A tyrosine on a helix of the target offers a binder both an aromatic ring to lean against and a hydroxyl for hydrogen bonding. The target is the phosphate-specific transport system accessory protein PhoU from Phycisphaerae, possibly a single domain of it.

Target sequence: MSVHFIELLEQLHRRCLNMAALVQAAVEQSSQALLTASVETARVVMDNEGQIDAEEVEIERAAINLLARHQPAATDLRTVFAIVKINSDLERIGDCAFNIAQMIAPLAAAPVELPHDLRIMAETTLKQVGDTTRCLANRDPVLANQVCRGDDVVDALYHQIYQDMQTGMAQNKDRVASDLAFIMVAKNLERIADHCTNIAEEVVFLVRGQIIRHTHTQE

Starting binder, an 86-residue minibinder: MITEEELARILFEELKKRGKELKIKPGPDGPTMSLEAFFEVDDELEKIADKLAEENPEYKELFKEKQIAILAKLYFIYLEYIEEKQ

Here is the predicted structure of the unmutated complex.
Amino acid sequence: MSVHFIELLEQLHRRCLNMAALVQAAVEQSSQALLTASVETARVVMDNEGQIDAEEVEIERAAINLLARHQPAATDLRTVFAIVKINSDLERIGDCAFNIAQMIAPLAAAPVELPHDLRIMAETTLKQVGDTTRCLANRDPVLANQVCRGDDVVDALYHQIYQDMQTGMAQNKDRVASDLAFIMVAKNLERIADHCTNIAEEVVFLVRGQIIRHTHTQE
Amino acid sequence: MITEEELARILFEELKKRGKELKIKPGPDGPTMSLEAFFEVDDELEKIADKLAEENPEYKELFKEKQIAILAKLYFIYLEYIEEKQ
């Protein structure tokens, strides 16, 4: 493996980490907007969507160029594909953060309080995103496995919230809009957690590939 | 300019043409709606909005801006539709 290819692969991984930081900030801001009913914080998330979309395209382009010019061996090919898959999951997390931000204006206008379980779900999902970015940055398979196990909590909260919200809608027509918005927030939080699990699985895959591959083979 | 109510009724008719519906049924605390059916309809609404944008971009923009209000109106249209059929 050439020194030039190793440098390009490390550059690709660093771009992926920068993408993860952008996405984590979007989830933090959308969660903050939800918890405080802040339309202004939600606007920041929505204004920054284009940056996340653009970075996803540039990472994919860089990966394609690396493959086309260097034709790497199977283990390095696995690494490039893992980064492309992680990049795709990160972009989807960003989309979910944007979707949550879109719910804030209608919720802020409604005379309803954030359900307790939805607050817990948002905080749990944000922790999952933080752990995901850390396991990717540190290439930490133990933390990656913890991320995978934490998905069950988010899933259970999602189903409980749906049941509670549809009961509220059925009993009070004035709650339909706000309860639908809470359902949509919960849907997007659950999707974020699912994508975190996918990324964590790819981190485990990456770590196993690196154990086989000789890093710093520069002579 | 199309209103939220007008768009919700267009979406209701398009869902009917596609054989999609909110599956609302009796429950212990009033009408209930299955999680899977709700998100199946929600996903189909995005496809309908994309198709409508081919000729009427304002329909997709209104749907994006007022999604929750439109979903709420659609929910009530379905409740009335189901009651009238019974």
């Amino acid at each position: 493996m050439s020194v030039h290819f190793i440098e390009l692969l490390e550059q690709l991984h660093r771009r992926c980490l920068n993408m993860a930081a952008l996405v984590q900030a979007a989830v933090e801001q959308s969660s903050q907007a939800l918890l405080t009913a802040s339309v202004e914080t939600a606007r920041v998330v929505m204004d920054n969507e284009g940056q996340i979309d653009a970075e996803e395209v540039e990472i994919e382009r860089a990966a394609i160029n690396l493959l086309a010019r260097h034709q790497p061996a199977a283990t390095d090919l696995r690494t490039v594909f893992a980064i492309v898959k992680i990049n795709s999951d990160l972009e989807r997390i960003g989309d979910c953060a944007f979707n949550i931000a879109q719910m804030i204006a209608p919720l802020a206008a409604a005379p309803v309080e954030l359900p307790h379980d939805l607050r817990i779900m948002a905080e749990t999902t944000l922790k999952q995103v933080g752990d995901t970015t850390r396991c990717l940055a540190n290439r930490d398979p133990v933390l990656a496995n913890q991320v995978c196990r934490g998905d069950d909590v988010v899933d259970a909260l999602y189903h409980q919230i749906y049941q509670d919200m549809q009961t509220g809608m059925a009993q009070n027509k004035d709650r339909v809009a706000s309860d639908l918005a809470f359902i949509m927030v919960a849907k997007n939080l659950e999707r974020i957690a699912d994508h975190c699990t996918n990324i964590a699985e790819e981190v485990v895959f990456l770590v196993r590939g690196q154990i086989i591959r000789h890093t710093h083979t520069q002579e | 300019m199309i209103t939220e109510e007008e768009l919700a009724r267009i979406l209701f008719e398009e869902l009917k043409k596609r054989g999609k519906e909110l599956k609302i049924k009796p429950g212990p605390d009033g009408p209930t709606m299955s999680l899977e059916a709700f998100f199946e309809v929600d996903d189909e609404l995005e496809k309908i909005a994309d198709k409508l944008a081919e000729e009427n971009p304002e329909y997709k923009e209104l749907f994006k801006e007022k999604q929750i209000a439109i979903l709420a109106k659609l929910y009530f249209i379905y409740l009335e539709y189901i009651e009238e059929k019974q």

That tyrosine is Y162, which meets the binder's second helix and the backbone just before it. Every structure here is computed, and every verdict on binding comes from a prediction, not a measurement. Each variant is built on the baseline, the best design so far, and compared with it.

## Variant 1

Weaker or stronger: the binder with F to W at position 39 and Y to S at position 75?

Result: Much weaker, by prediction. In the baseline, F39 on binder helix 2 touches target Y158, I183 and K187, while Y75 on helix 3 covers target M169 and V176. The variant has no reliable placement. Added bulk at 39 or the lost ring at 75 could be responsible.

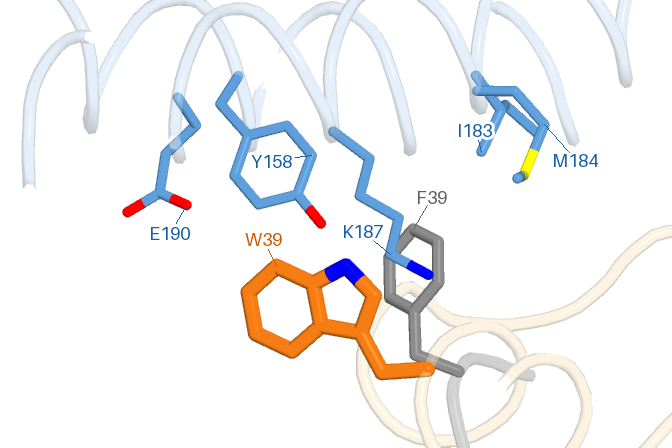
F to W at position 39, overlaid on the earlier pose near target Y158, I183 and K187, with the old side chain gray, the new orange and target residues blue. Dashes in these pictures mark polar contacts in a single prediction; the text goes by what most predictions agree on, which may be fewer bonds.

## Variant 2

Does Q to M at position 67 reduce the binder's affinity?

Result: Yes, predicted affinity falls sharply. Binder Q67, on helix 3, only grazes target M103 and M184, yet with methionine no convincing complex forms. Such faint contacts do not explain the loss.

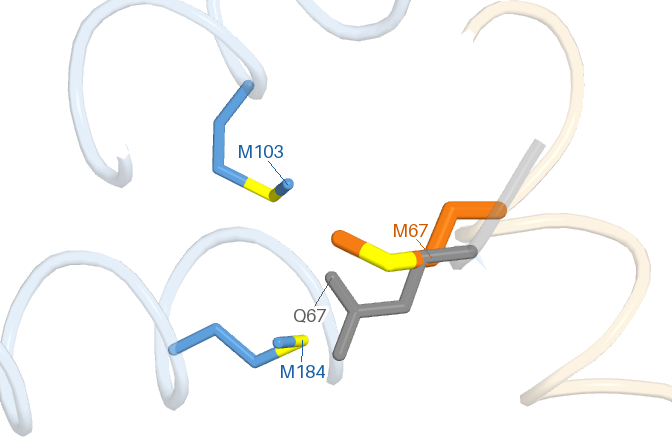
Q to M at position 67, beside target M103 and M184.

## Variant 3

With P to A at position 31 and L to K at position 35, would binding remain the same?

Result: No, it is predicted to decrease greatly. Binder P31, on strand 2, rests against target A170, and L35, on helix 2, against target Y158 and Y162. The variant's position is uncertain. A charge may suit those rings poorly, though losing proline's rigidity could also matter.

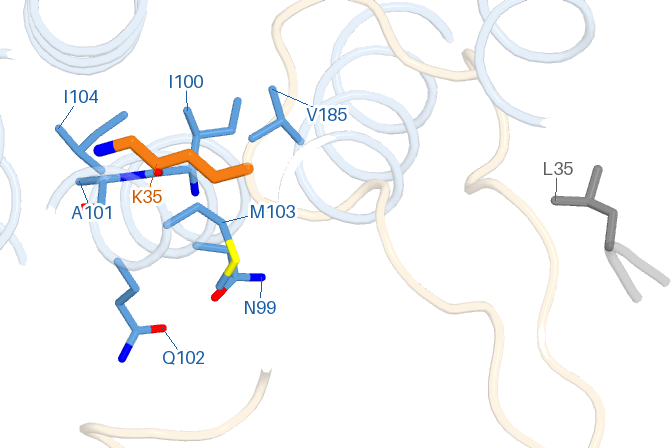
L to K at position 35, overlaid on the earlier pose, with target N99, Q102 and M103.

## Variant 4

Would you expect M to S at position 33 and L to E at position 35 to destabilise the complex?

Result: Yes, severe destabilisation is predicted, with no dependable binding arrangement. Binder M33, on strand 2, makes backbone hydrogen bonds with target Y162 and Q166, which serine could in principle keep. Suspicion falls on another charge replacing L35 beside the tyrosines, but neither substitution is tested alone.

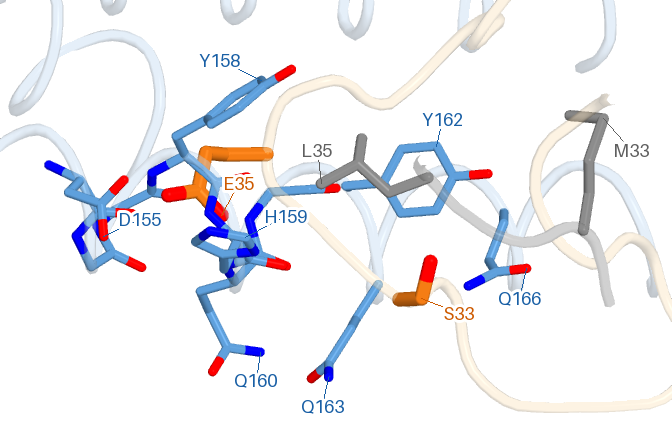
L to E at position 35 and M to S at position 33, overlaid on the earlier pose near target Y158, Y162 and Q166.

## Variant 5

Could you tell me whether F to E at position 38 is likely to hurt the interaction?

Result: Yes, it is predicted to hurt badly. Binder F38, on helix 2, sits against target L180, I183 and M184, and the glutamate variant cannot be placed with confidence. Burying a carboxylate on this greasy patch probably costs it its water and offers little in return.

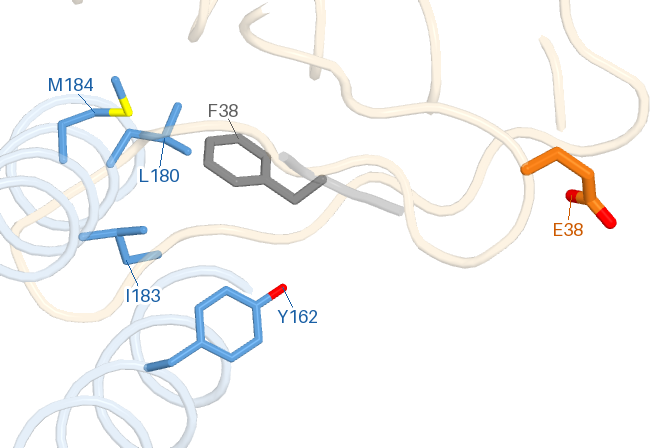
F to E at position 38, near target L180, I183 and M184.

## Variant 6

Weaker or stronger: the binder with L to I at position 35?

Result: Stronger, as modelled. Isoleucine keeps leucine's contacts with target Y158 and Y162 and also reaches H159. Its earlier branching seems to fit these rings better, even though binder F38 leaves target M184 and binder D43 loses its salt bridge to target R191. I35 joins the baseline.

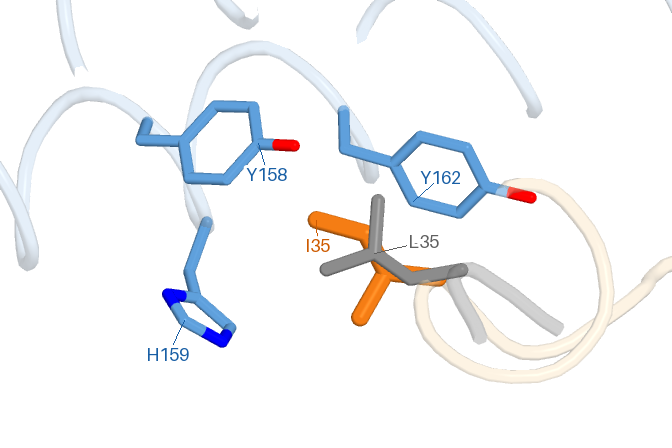
L to I at position 35, against target Y158, H159 and Y162.

## Variant 7

Does D to H at position 29 lower affinity?

Result: Yes, predicted affinity drops. Histidine in this binder loop keeps the contact with target T167 and adds a hydrogen bond to Q171. However, binder P31 leaves target A170, binder T32 trades its hydrogen bond to target Q166 for simple contact, and binder F38 leaves target L180. The new bond apparently cannot pay for these shifts.

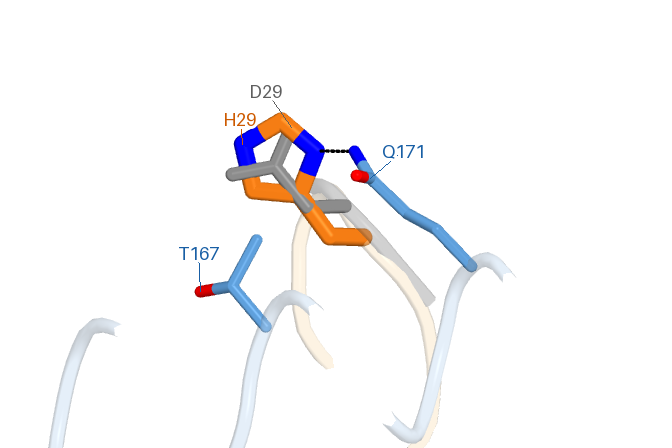
D to H at position 29, with target T167 and Q171.

## Variant 8

If I to P at position 35 and F to N at position 39 were the only differences, would binding stay the same?

Result: Yes, it is predicted to stay about level. Proline touches the same target rings as isoleucine. Asparagine gives up target I183 but hydrogen-bonds to Y158, suggesting that position 39 need not be aromatic. Gains on the binder's helices accompany losses around its strand, and the baseline stands.

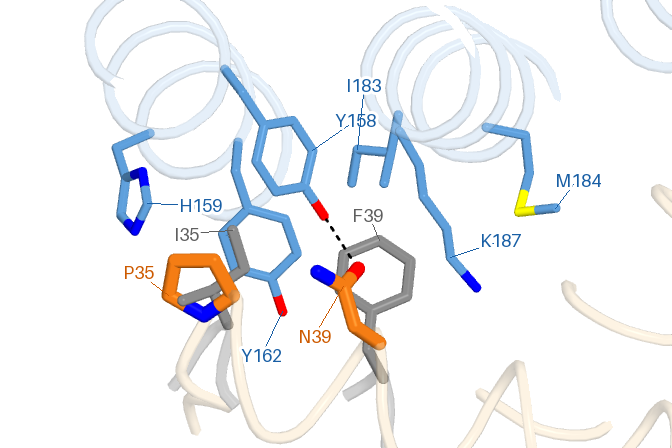
F to N at position 39 and I to P at position 35, near target Y158, H159, Y162 and K187.

## Variant 9

Would you expect G to E at position 30 and F to A at position 76 to destabilise the complex?

Result: Yes, the computed complex is far less stable and has no settled geometry. Binder G30, in a loop, merely brushes target A170, while F76 on helix 3 lies against target K173 and V176. Alanine removes that ring, and glutamate may strain the loop; either could matter.

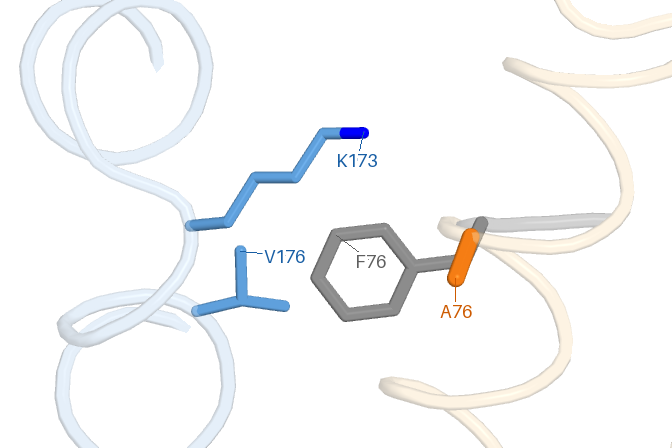
F to A at position 76, beside target K173 and V176.

## Variant 10

Are S to L at position 34 and I to V at position 35 likely to hurt the interaction?

Result: Yes, heavily, according to the prediction, which finds no reliable fit. Binder S34 makes a backbone hydrogen bond to target Y162 just before helix 2, where serine often caps a helix. Leucine cannot cap, and valine offers the target's rings less surface than I35, so both are suspects.

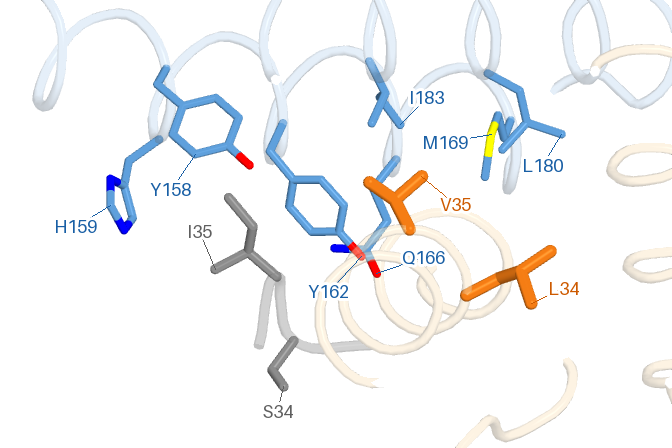
I to V at position 35 and S to L at position 34, overlaid on the earlier pose near target Y158, H159 and Y162.

## Variant 11

Weaker or stronger: the binder with D to Y at position 42 and A to T at position 72?

Result: Stronger, the prediction says. On binder helix 2, tyrosine keeps the contact with target M184 but gives up aspartate's salt bridge to K187, which binder D43 also loses. On helix 3, threonine touches target V176 where alanine touches A177, and binder I68 now reaches target P106. Extra nonpolar contact may outweigh the lost charge pairs. Both substitutions carry forward, sharing the credit.

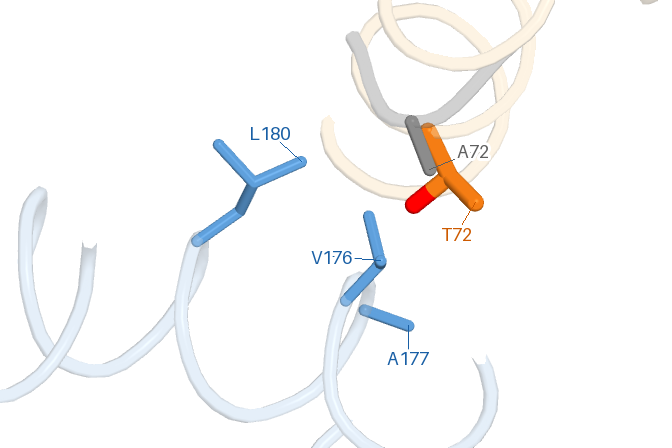
A to T at position 72, near target V176, A177 and L180.

## Variant 12

Do F to S at position 38 and F to W at position 76 reduce affinity?

Result: Yes, predicted affinity plunges, and no trustworthy complex emerges. Serine strips away the ring lying against target Y162, L180 and I183, echoing the glutamate result at 38. Tryptophan may also be too large beside target K173 and V176.

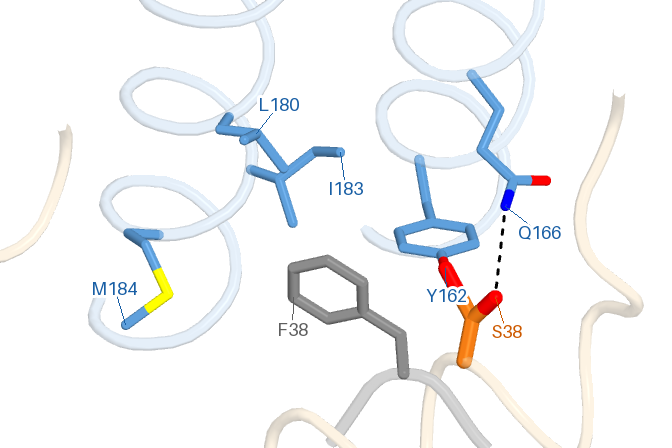
F to S at position 38, near target Y162, L180 and I183.

## Variant 13

With T to I at position 32 and I to T at position 35, would binding be unchanged?

Result: No, it is predicted to fall steeply. On binder strand 2, I32 only skims target Q166, which T32 contacts firmly. T35 keeps target Y162 and adds a backbone hydrogen bond there, but loses Y158 and H159. That reduced coverage is a plausible cause, though not an isolated one.

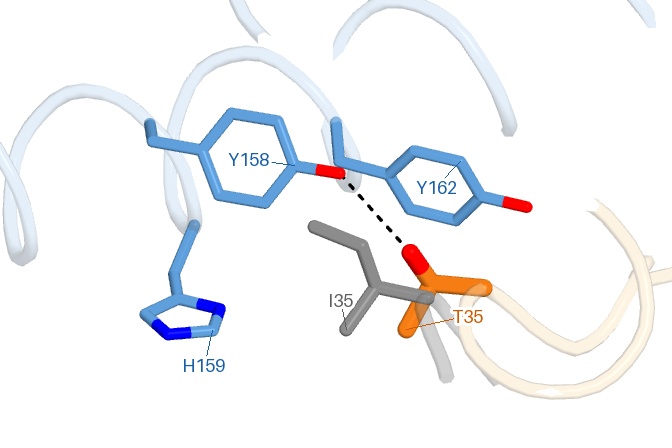
I to T at position 35, with target Y158, H159 and Y162.

## Variant 14

Would you expect L to E at position 79 to destabilise the complex?

Result: Yes, it is predicted to destabilise it greatly, leaving the binder without a clear placement. L79, on binder helix 3, has no consistent target contact, so the interface offers no explanation. Perhaps it supports the binder's own fold.

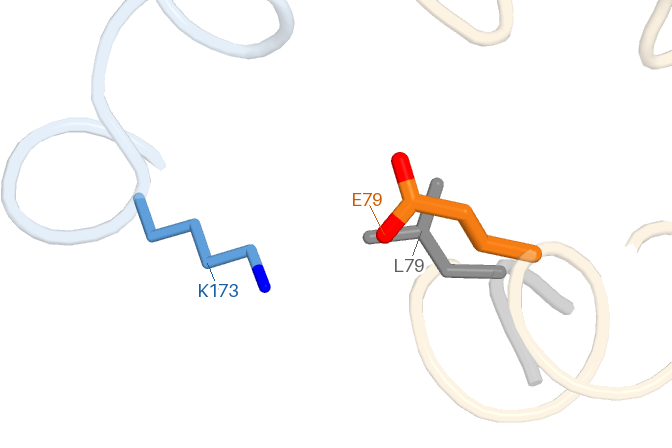
L to E at position 79, overlaid on the earlier pose, with target K173.

## Variant 15

Could you say whether F to D at position 39 and I to L at position 68 are likely to hurt the interaction?

Result: No, they are predicted to help. Aspartate gives up target I183 and M184 but hydrogen-bonds to Y158 and forms a salt bridge with K187, supplying the charge asparagine lacks. Leucine, on binder helix 3, keeps target M103, P106, L180 and A181 while exchanging A177 for M184. Either could drive the gain, and both enter the baseline.

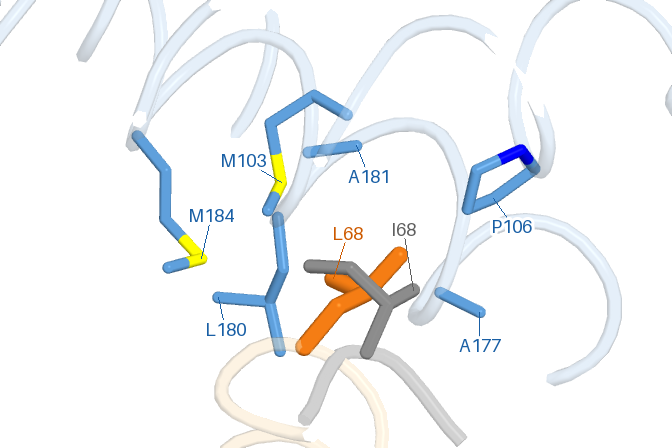
I to L at position 68, among target M103, P106, L180, A181 and M184.

## Variant 16

Weaker or stronger: the binder with T to R at position 32 and M to L at position 33?

Result: Neither; predicted binding is about the same. Arginine only brushes target Q163, Q166 and T167, and binder D29 loses hold of target T167 and Q171. Leucine drops methionine's side-chain contact with target Y162 but preserves the backbone hydrogen bonds to Y162 and Q166, which may matter more. The baseline stays.

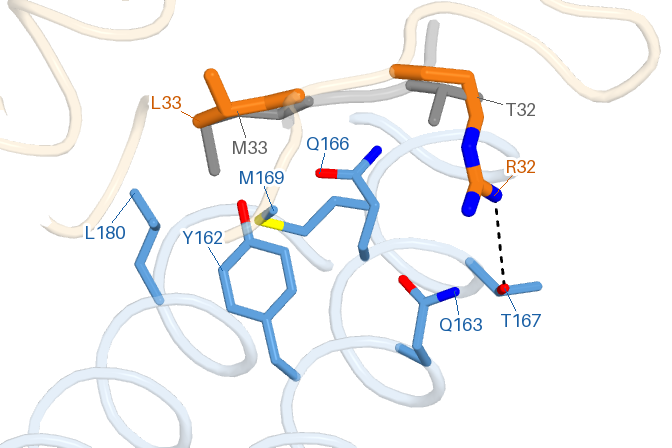
M to L at position 33 and T to R at position 32, near target Y162, Q163, Q166 and T167.

## Variant 17

Do I to W at position 35 and Y to M at position 75 reduce affinity?

Result: Yes, predicted affinity is far lower. Tryptophan touches target H159 and Y162 but loses Y158, while binder D29 and P31 lose contacts too. Methionine abandons target M169 and V176 and hardly reaches L180. Both residues are hydrophobic, so poor shape is the likelier problem, at either position.

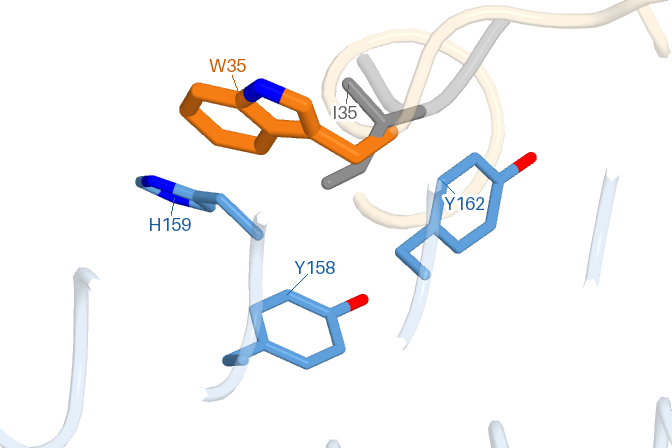
I to W at position 35, beside target Y158, H159 and Y162.

## Variant 18

If L to F at position 71 were the only difference, would binding remain the same?

Result: Yes, roughly, as computed. On binder helix 3, both side chains lie against target L180 and M184, so the ring seems tolerated without adding much. Binder F38 gains target K187, while binder Q67 loses target M184. L71 stays.

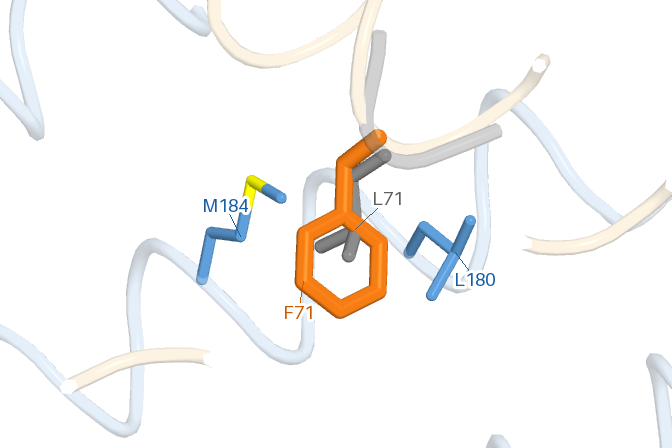
L to F at position 71, against target L180 and M184.

## What does this target want?

The best design is variant 15, carrying I35, D39, Y42, L68 and T72. Its modelled interface is confident, and its predicted binding is far better than the starting binder's.

Final sequence: MITEEELARILFEELKKRGKELKIKPGPDGPTMSIEAFDEVYDELEKIADKLAEENPEYKELFKEKQLAILTKLYFIYLEYIEEKQ

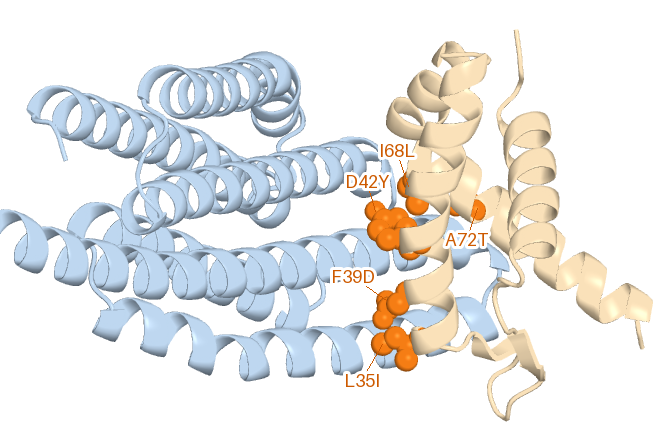
The final complex, with the target pale blue, the binder pale orange and side chains that differ from the start as orange spheres.

The predictions favor a hydrophobic centre: binder F38 against target Y162 and I183, isoleucine at 35 across target Y158, H159 and Y162, and leucine at 68 with leucine or phenylalanine at 71 over target L180 and M184. They also favor keeping binder Y75 and F76 near target V176, although these are only changed in pairs.

Around that centre, the favored design uses polar partners. Binder D39 meets target Y158 and K187, binder Y42 covers target M184 and hydrogen-bonds to N188, and binder D43 and E46 pair with target R191. The binder's backbone from 31 to 34 hydrogen-bonds with target Y162 and Q166. Binder Q67 hydrogen-bonds to target N99 and Q102 in the final model, a possible reason to keep it polar.

The predictions discourage charged or small polar residues at 38, methionine at 67 and glutamate at 79. Less certainly, since these come from paired substitutions, they discourage charge, threonine or tryptophan at 35.